Edits to a nanobody directed at an acyl carrier protein

The binder covered a largely hydrophobic surface on the acyl carrier protein of a candidate division NC10 bacterium, made up of one face of a helix and a neighbouring patch of loop and helical residues. All structures and binding outcomes described here were computed, and none was measured in an experiment.

Target sequence: MQAMKEQYSPMADGGTSYETILKDIFARLEPHAKSGRELSESTDLNRDLNLDSLAVMELMFELEDRFNISVPMNLLPEVSTIGDLAKLVQRIEARRR

Starting nanobody: QVQLVESGGGLVQPGGSLRLSCAASGFTISRYVMSWVRQAPGEGFEWVSSIYGRGRIYDGDSAKGRFTTSRDDAKNTLYLQMSNLQPEDTGVYYCATTIIQFGAEPQISWGQGTQVTVSS

The predicted pose of the binder on its target:
Amino acid sequence: MQAMKEQYSPMADGGTSYETILKDIFARLEPHAKSGRELSESTDLNRDLNLDSLAVMELMFELEDRFNISVPMNLLPEVSTIGDLAKLVQRIEARRR
Amino acid sequence: QVQLVESGGGLVQPGGSLRLSCAASGFTISRYVMSWVRQAPGEGFEWVSSIYGRGRIYDGDSAKGRFTTSRDDAKNTLYLQMSNLQPEDTGVYYCATTIIQFGAEPQISWGQGTQVTVSS
Repeated sequence: MQAMKEQYSPMADGGTSYETILKDIFARLEPHAKSGRELSESTDLNRDLNLDSLAVMELMFELEDRFNISVPMNLLPEVSTIGDLAKLVQRIEARRR
Repeated sequence: QVQLVESGGGLVQPGGSLRLSCAASGFTISRYVMSWVRQAPGEGFEWVSSIYGRGRIYDGDSAKGRFTTSRDDAKNTLYLQMSNLQPEDTGVYYCATTIIQFGAEPQISWGQGTQVTVSS
């Protein structure tokens, strides 16, 4: 588990870095953050944010447009944290090349 | 108790038009992804279009240029205006609402469908 996490970060050569994707996601999720709460990669997308289905869908469409990817919606059940989402986006973008 | 009731199907000649309606109850359609899906005889389901948010519309290949999806929030009703219908458009048209979540399986509710038959 930890070894896979470390490997994903350096795999951004020729694609978008994990940190760049993460910062983009932070910016998009700031309006959905609970009052005064700081977002981090460990922030749980369901438990720590109040995202209804519309907000989830709009976020995913924005990320698809931003990174020129298509994200299968059946993968979202496996995505728990902001970090998980950033890794998924990076992995999908890398595979399209 | 989510309910979706489609209507407006029927028999039309090629080149004709139909307007399908989907009356929703038990939820507010503007807060969910609403979709039209169709199934031709003996075939699988084909996504036709979706609408969400403030009226953003995604059209499938079959819908582009001929079908217009819209929503009347005051009536809680989804519409599909179909024009220039052809025999390959024959099938049962379903209204669906999808709840998408991180960390959980999506929930989908379907209507009963309305039959559209395009025949000369």

Residues are numbered sequentially along each chain, without an antibody numbering scheme. In the starting model, binder F102 in CDR3 lay among target L45, L51, V56, L59, M60, L76, V79 and L85, with a backbone hydrogen bond to target N46. Its neighbour G103 formed main-chain hydrogen bonds with target L76 and V79, and binder E105 rested on target P77. Binder I100 touched target M57 and M73 and made a backbone hydrogen bond to target S53. In CDR1, V33 met target M57, and R31 formed a salt bridge with target D52. Each variant was built on the best design so far, called the incumbent, and compared with it.

The variant I100W+F102L was predicted to bind far worse than the starting design. With both CDR3 residues changed, the binder could not be placed reliably on the target. Leucine may have underfilled the hydrophobic site held by the phenylalanine ring, or tryptophan may have crowded target M57 and M73, but the two effects could not be separated.

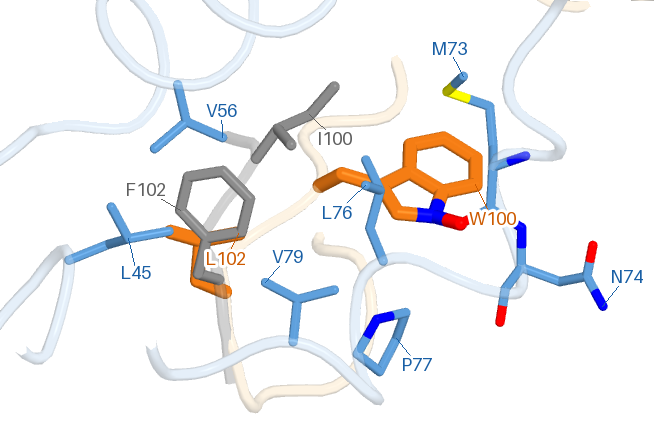
F102L and I100W are shown with target L45, V56, M73, L76 and V79, with old side chains in gray, new ones in orange and target residues in blue. Dashes in these pictures mark polar contacts in a single prediction; the description keeps to bonds found in a majority of the models.

Y58L+F102I was expected to hurt binding, and it too lacked a dependable pose. Binder Y58, in CDR2, had made no consistent contact with the target, so suspicion fell mainly on the loss of F102. A branched isoleucine is hydrophobic but may not reach as far as a flat aromatic ring.

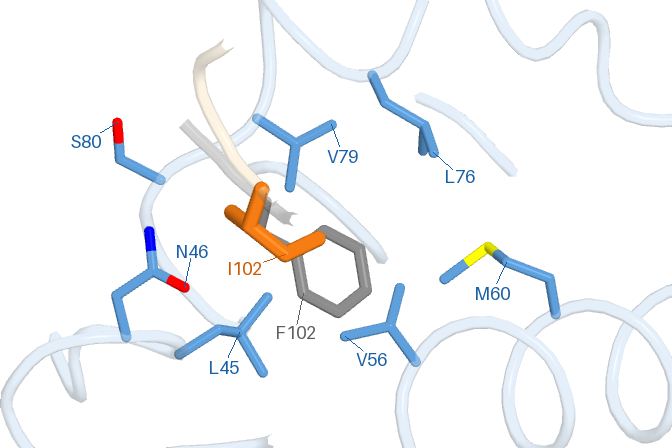
F102I is shown with target L45, V56, M60, L76 and V79.

A104M left predicted binding about the same. Alanine at this CDR3 position had grazed target P77, and methionine only brushed target N46 and P77, while binder I100 lost its contact with target M73. The longer side chain apparently found little to bury, and the starting design remained the incumbent.

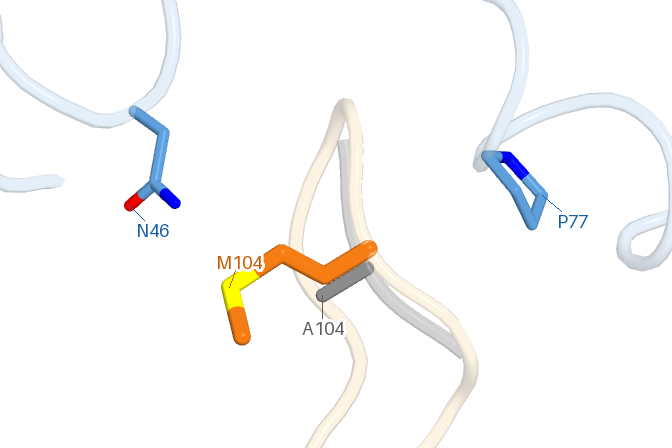
A104M is shown with target N46 and P77.

With Y32N+I99M, the nanobody was predicted to bind better. In CDR1, Y32 had lacked a stable contact, whereas N32 hydrogen-bonded to target S53, a natural partner for a small amide. The adjacent binder R31 gained a main-chain hydrogen bond with target L54, although I100 no longer touched target M73. In CDR3, M99 skimmed target S53 much as isoleucine had. The new polar contacts pointed to N32, but neither edit was tested alone. Both were carried into the new incumbent.

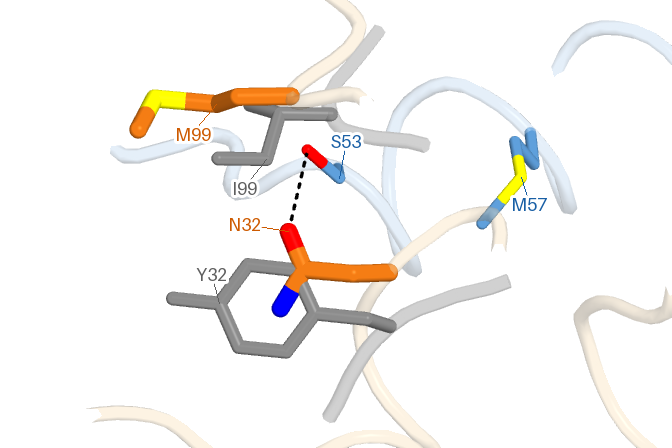
Y32N and I99M are shown with target S53 and M57.

G103I was expected to hurt severely. The CDR3 glycine had bonded through its main chain to that of target L76 and V79, and with isoleucine in its place no trustworthy pose emerged. Glycine permits a close approach and unusual backbone angles, either of which a branched side chain could have prevented.

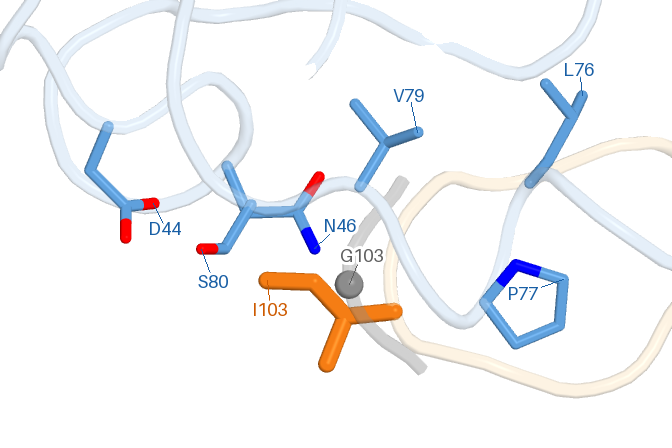
G103I is shown with target N46, L76, P77 and V79.

For R31K+Y52P, the prediction was worse binding. Lysine kept the positive charge in CDR1 but lost the salt bridge to target D52 and the main-chain bond to target L54, which it now hardly touched. In CDR2, tyrosine had lain against target M57 and F61, whereas proline only grazed target L54 and M57. Binder Q101 gained contact with target N46, but that apparently did not offset the losses in both loops.

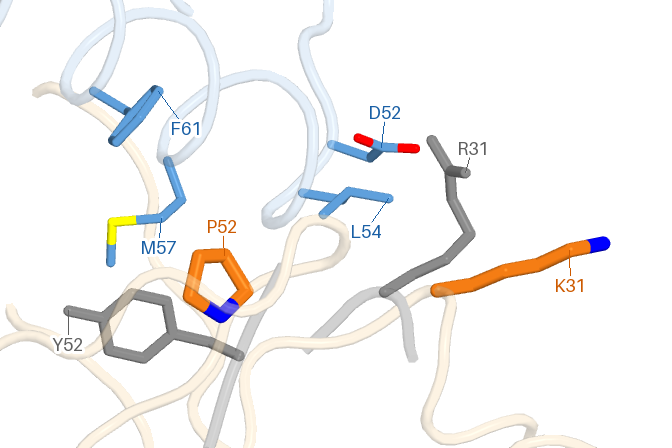
R31K and Y52P are shown with target D52, L54, M57 and F61.

The CDR1 pair S30V+R31L was also predicted to bind worse. Leucine could not pair with target D52, lost the main-chain bond to target L54 and only skimmed target L54 and M57. At binder position 30, a light touch on target L54 gave way to one on target M57. The binder seemed to shift, with its Y52 reaching target E64 and M73 and its R54 meeting target F61, while F102 lost its bond to target N46 and E105 left target P77. Added hydrophobicity was probably a poor exchange for the arginine's polar contacts.

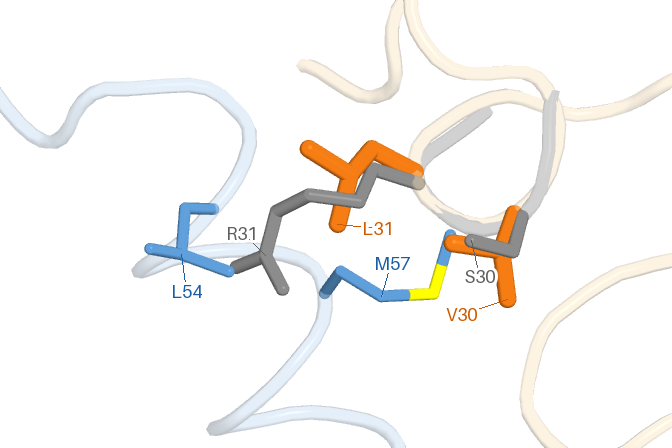
R31L and S30V are shown with target L54 and M57, with the old binder laid onto the new pose.

G53W+F102W was expected to hurt greatly, and the complex could not be modelled with confidence. Binder G53 in CDR2 had lightly touched target L54 and M57, while F102 had occupied the hydrophobic site. Tryptophan might have been too large at either position, and this variant did not show which mattered more.

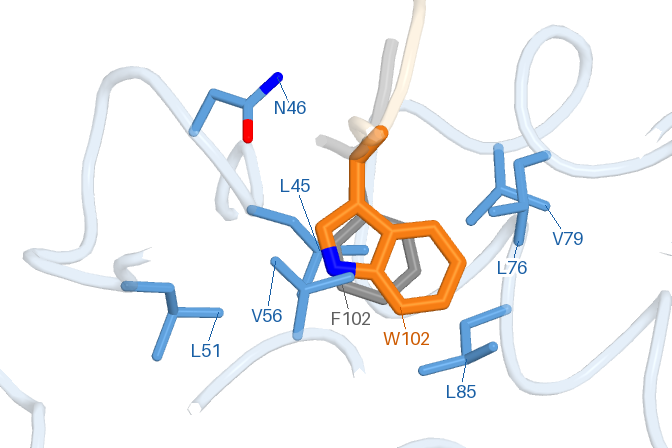
F102W is shown with target L45, L51, V56, L76, V79 and L85.

N32R was predicted to bind worse than the incumbent. The asparagine's hydrogen bond to target S53 disappeared, arginine found no lasting contact, and binder R31 lost its main-chain bond to target L54. This single edit supported the idea that a short polar residue here helps seat CDR1 against the start of the target helix.

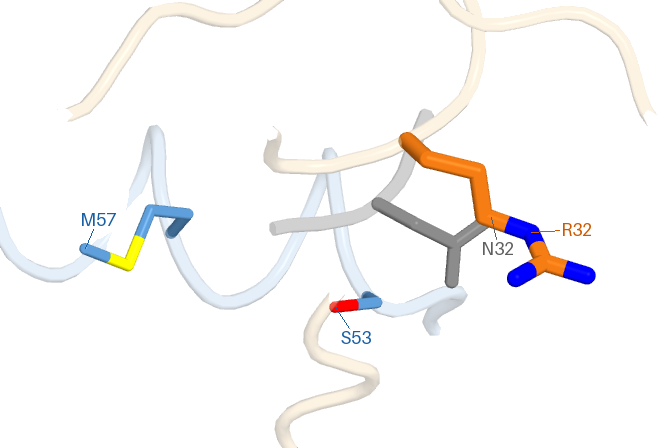
N32R is shown with target S53 and M57.

Y52W+A104M was expected to help. Tryptophan in CDR2 retained the tyrosine's contacts with target M57 and F61 and extended to target L54 and E58, its broader ring covering more of the helix face. M104 again only brushed target N46 and P77, and binder F102 lost its backbone bond to target N46. Since A104M alone had been neutral in the starting design, Y52W was the likelier source of the gain. The incumbent now took on both edits.

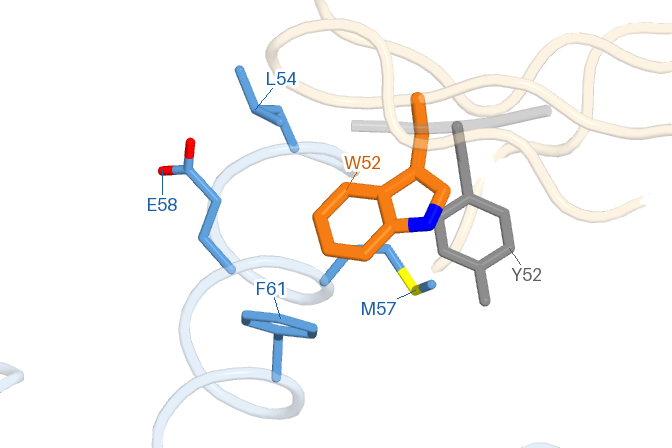
Y52W is shown with target L54, M57, E58 and F61.

Worse binding was predicted for M104V. Valine made the same marginal contacts with target N46 and P77 as methionine, so the contacts did not explain the result. Size alone was an unlikely cause, because alanine and methionine had performed alike earlier. Branching close to the CDR3 backbone, next to G103, was one possibility.

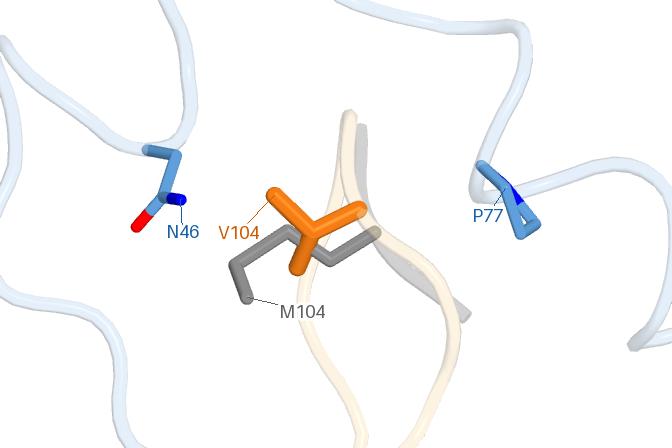
M104V is shown with target N46 and P77.

G53L was expected to hurt. Where the CDR2 glycine had only grazed target L54, leucine pressed against target L54, M57 and F61, and binder R54 gained a salt bridge to target E58. A richer set of contacts thus accompanied a poorer outcome. The loop may have needed glycine's flexibility or small size, a cost that contacts alone would not reveal.

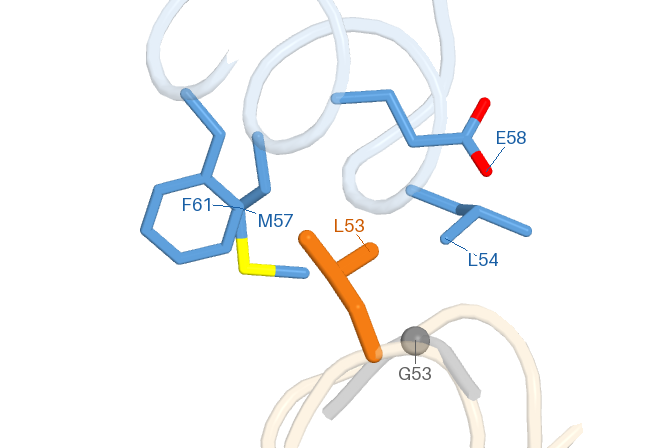
G53L is shown with target L54, M57, E58 and F61.

The variant G53F+E105R was likewise predicted to bind worse. Phenylalanine reached target S53, L54 and M57, but binder V33 lost target M57, and binder W52 and R56 both lost target F61. In CDR3, arginine kept only a faint contact with target P77, on which glutamate had rested. The new ring may have displaced its neighbours from the helix, though the charge reversal could also have contributed.

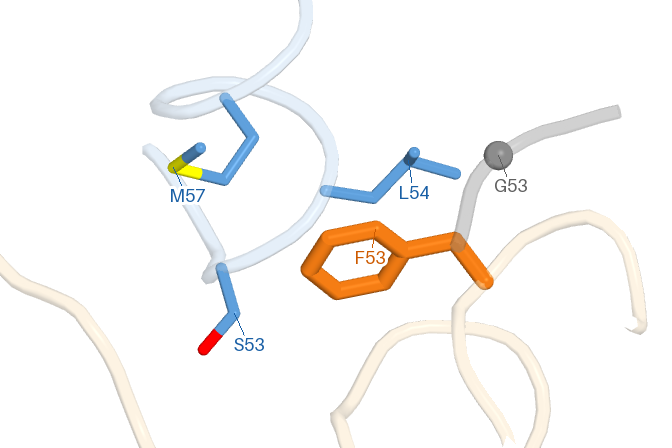
G53F is shown with target S53, L54 and M57.

Y58I+E105I was expected to hurt as well. Binder Y58 had by now been lightly touching target F61, whereas isoleucine made no regular contact, and binder W52 also lost its hold on that ring. I105 hardly reached target P77. The tyrosine may have supported the CDR2 packing, and glutamate's unbranched stem may have suited the proline better, but neither edit was isolated.

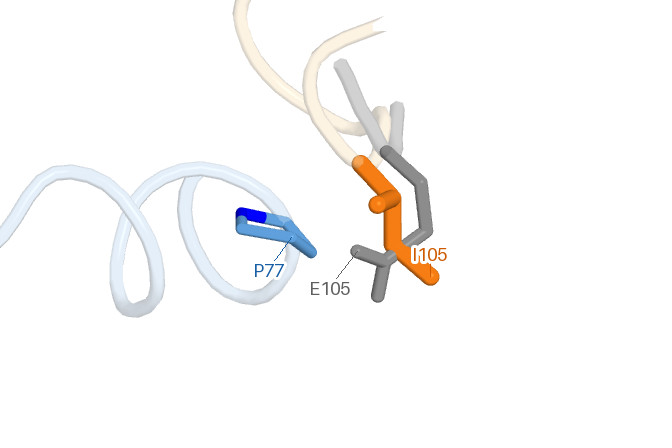
E105I is shown with target P77.

G53R+Q101R was predicted to bind much worse, with no reliable placement of the binder. The original residues had made only glancing contacts, G53 with target L54 and Q101, in CDR3, with target N46. Although target D52 and E58 offered negative charge, the arginines may have been too bulky to exploit it.

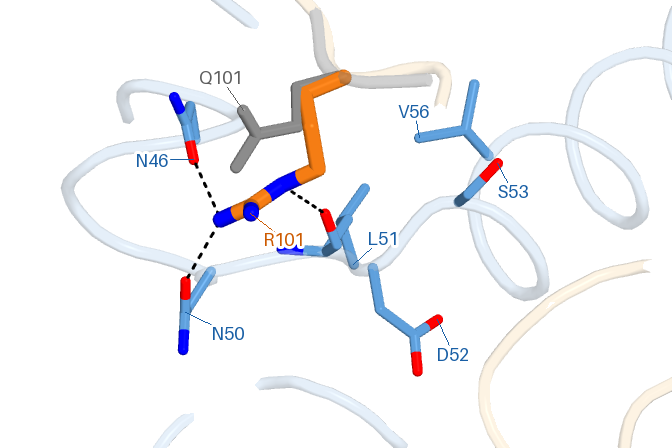
Q101R is shown with target N46, L51, D52 and S53.

On its own, G53K was expected to hurt badly and again gave no credible pose. Replacing the glycine beside target L54 was therefore enough to disrupt the modelled complex, despite the nearby target E58. Together with the other edits at this position, it suggested that the CDR2 loop tolerated large side chains poorly here, whether charged or hydrophobic.

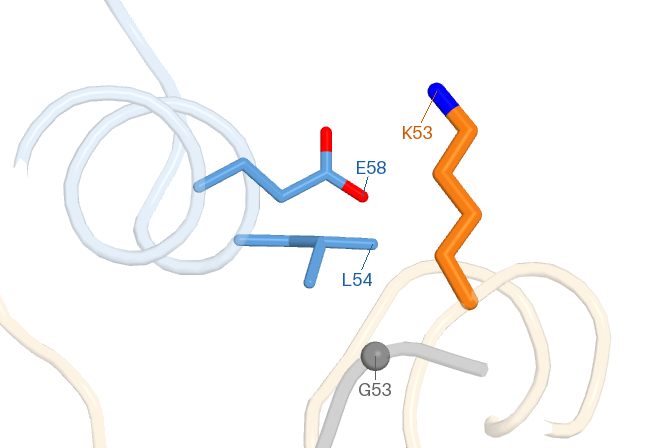
G53K is shown with target L54 and E58.

Far worse binding was predicted for V33H+M99Y. Histidine in CDR1 still met target M57, and tyrosine in CDR3 lay more fully against target S53 than methionine had, but binder N32 lost its hydrogen bond to that serine. Binder Q101 gained a bond to the backbone of target L51, and F102 regained its bond to target N46. The tyrosine may have crowded out N32, and polar histidine may have suited the target methionine less well than valine, though the contacts did not fully account for so large a drop.

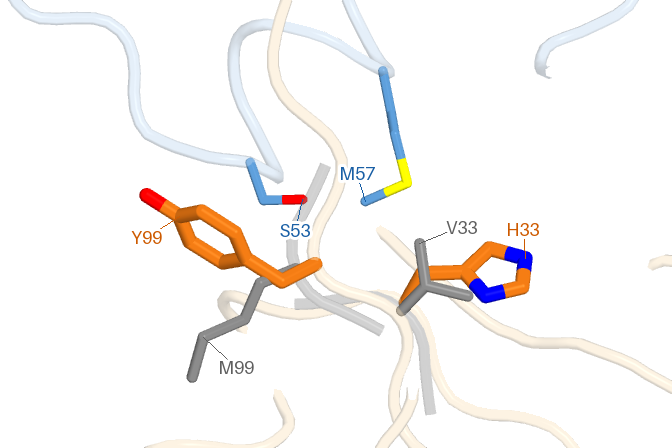
V33H and M99Y are shown with target S53 and M57.

R56I was expected to help. Both arginine and isoleucine at this CDR2 position lay against target F61, so the gain did not come from a new partner. A compact hydrophobic side chain plausibly suited the aromatic ring better than a flexible, charged one. The edit was kept.

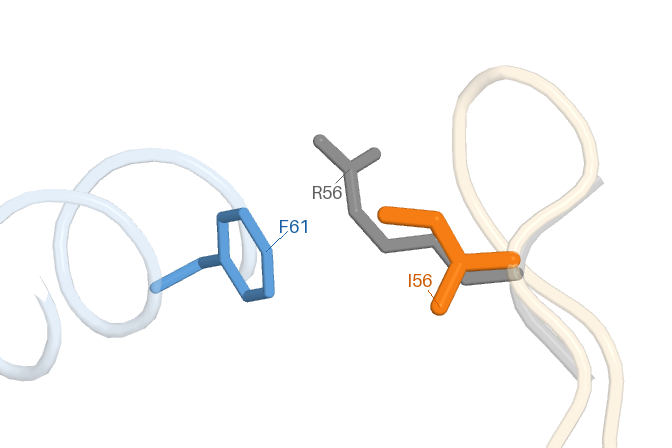
R56I is shown with target F61.

The best design overall thus carried Y32N+Y52W+R56I+I99M+A104M. It was predicted to bind far better than the starting nanobody, and its interface was modelled with confidence.

Final nanobody: QVQLVESGGGLVQPGGSLRLSCAASGFTISRNVMSWVRQAPGEGFEWVSSIWGRGIIYDGDSAKGRFTTSRDDAKNTLYLQMSNLQPEDTGVYYCATTMIQFGMEPQISWGQGTQVTVSS

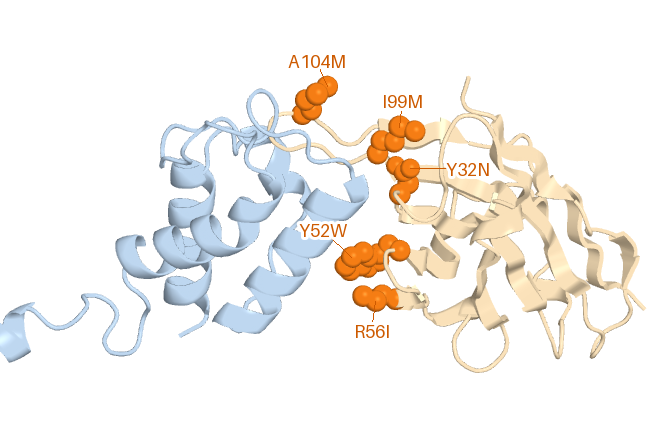
The whole final complex is shown with the target in pale blue, the binder in pale orange and the side chains that differ from the start as orange spheres.

For this target, the predictions favored a binder with phenylalanine at position 102, set among target L45, L51, V56, L59, M60, L76, V79 and L85, followed by glycine at 103 to pair with the backbone of target L76 and V79. Every variant that replaced either residue lost a reliable pose, although F102 was never edited alone. Along the helix, they favored hydrophobic cover, with binder W52 spanning target L54, M57, E58 and F61, binder I56 on target F61, binder V33 on target M57, and binder I100 on target V56 and M57. Polar contacts completed the final model, joining binder R31 to target D52 and the backbone of L54, binder N32 and the I100 backbone to target S53, and binder R54 to target E58. Glutamate at binder position 105, against target P77, was best left in place.

The predictions disfavored large side chains in place of binder G53, replacement of G103 or R31, arginine at 32, valine at 104 and the pairing of histidine at 33 with tyrosine at 99. Extra contacts did not by themselves improve predicted binding, and the favored edits were those that added to the helix face while leaving the CDR3 phenylalanine and both glycines in place.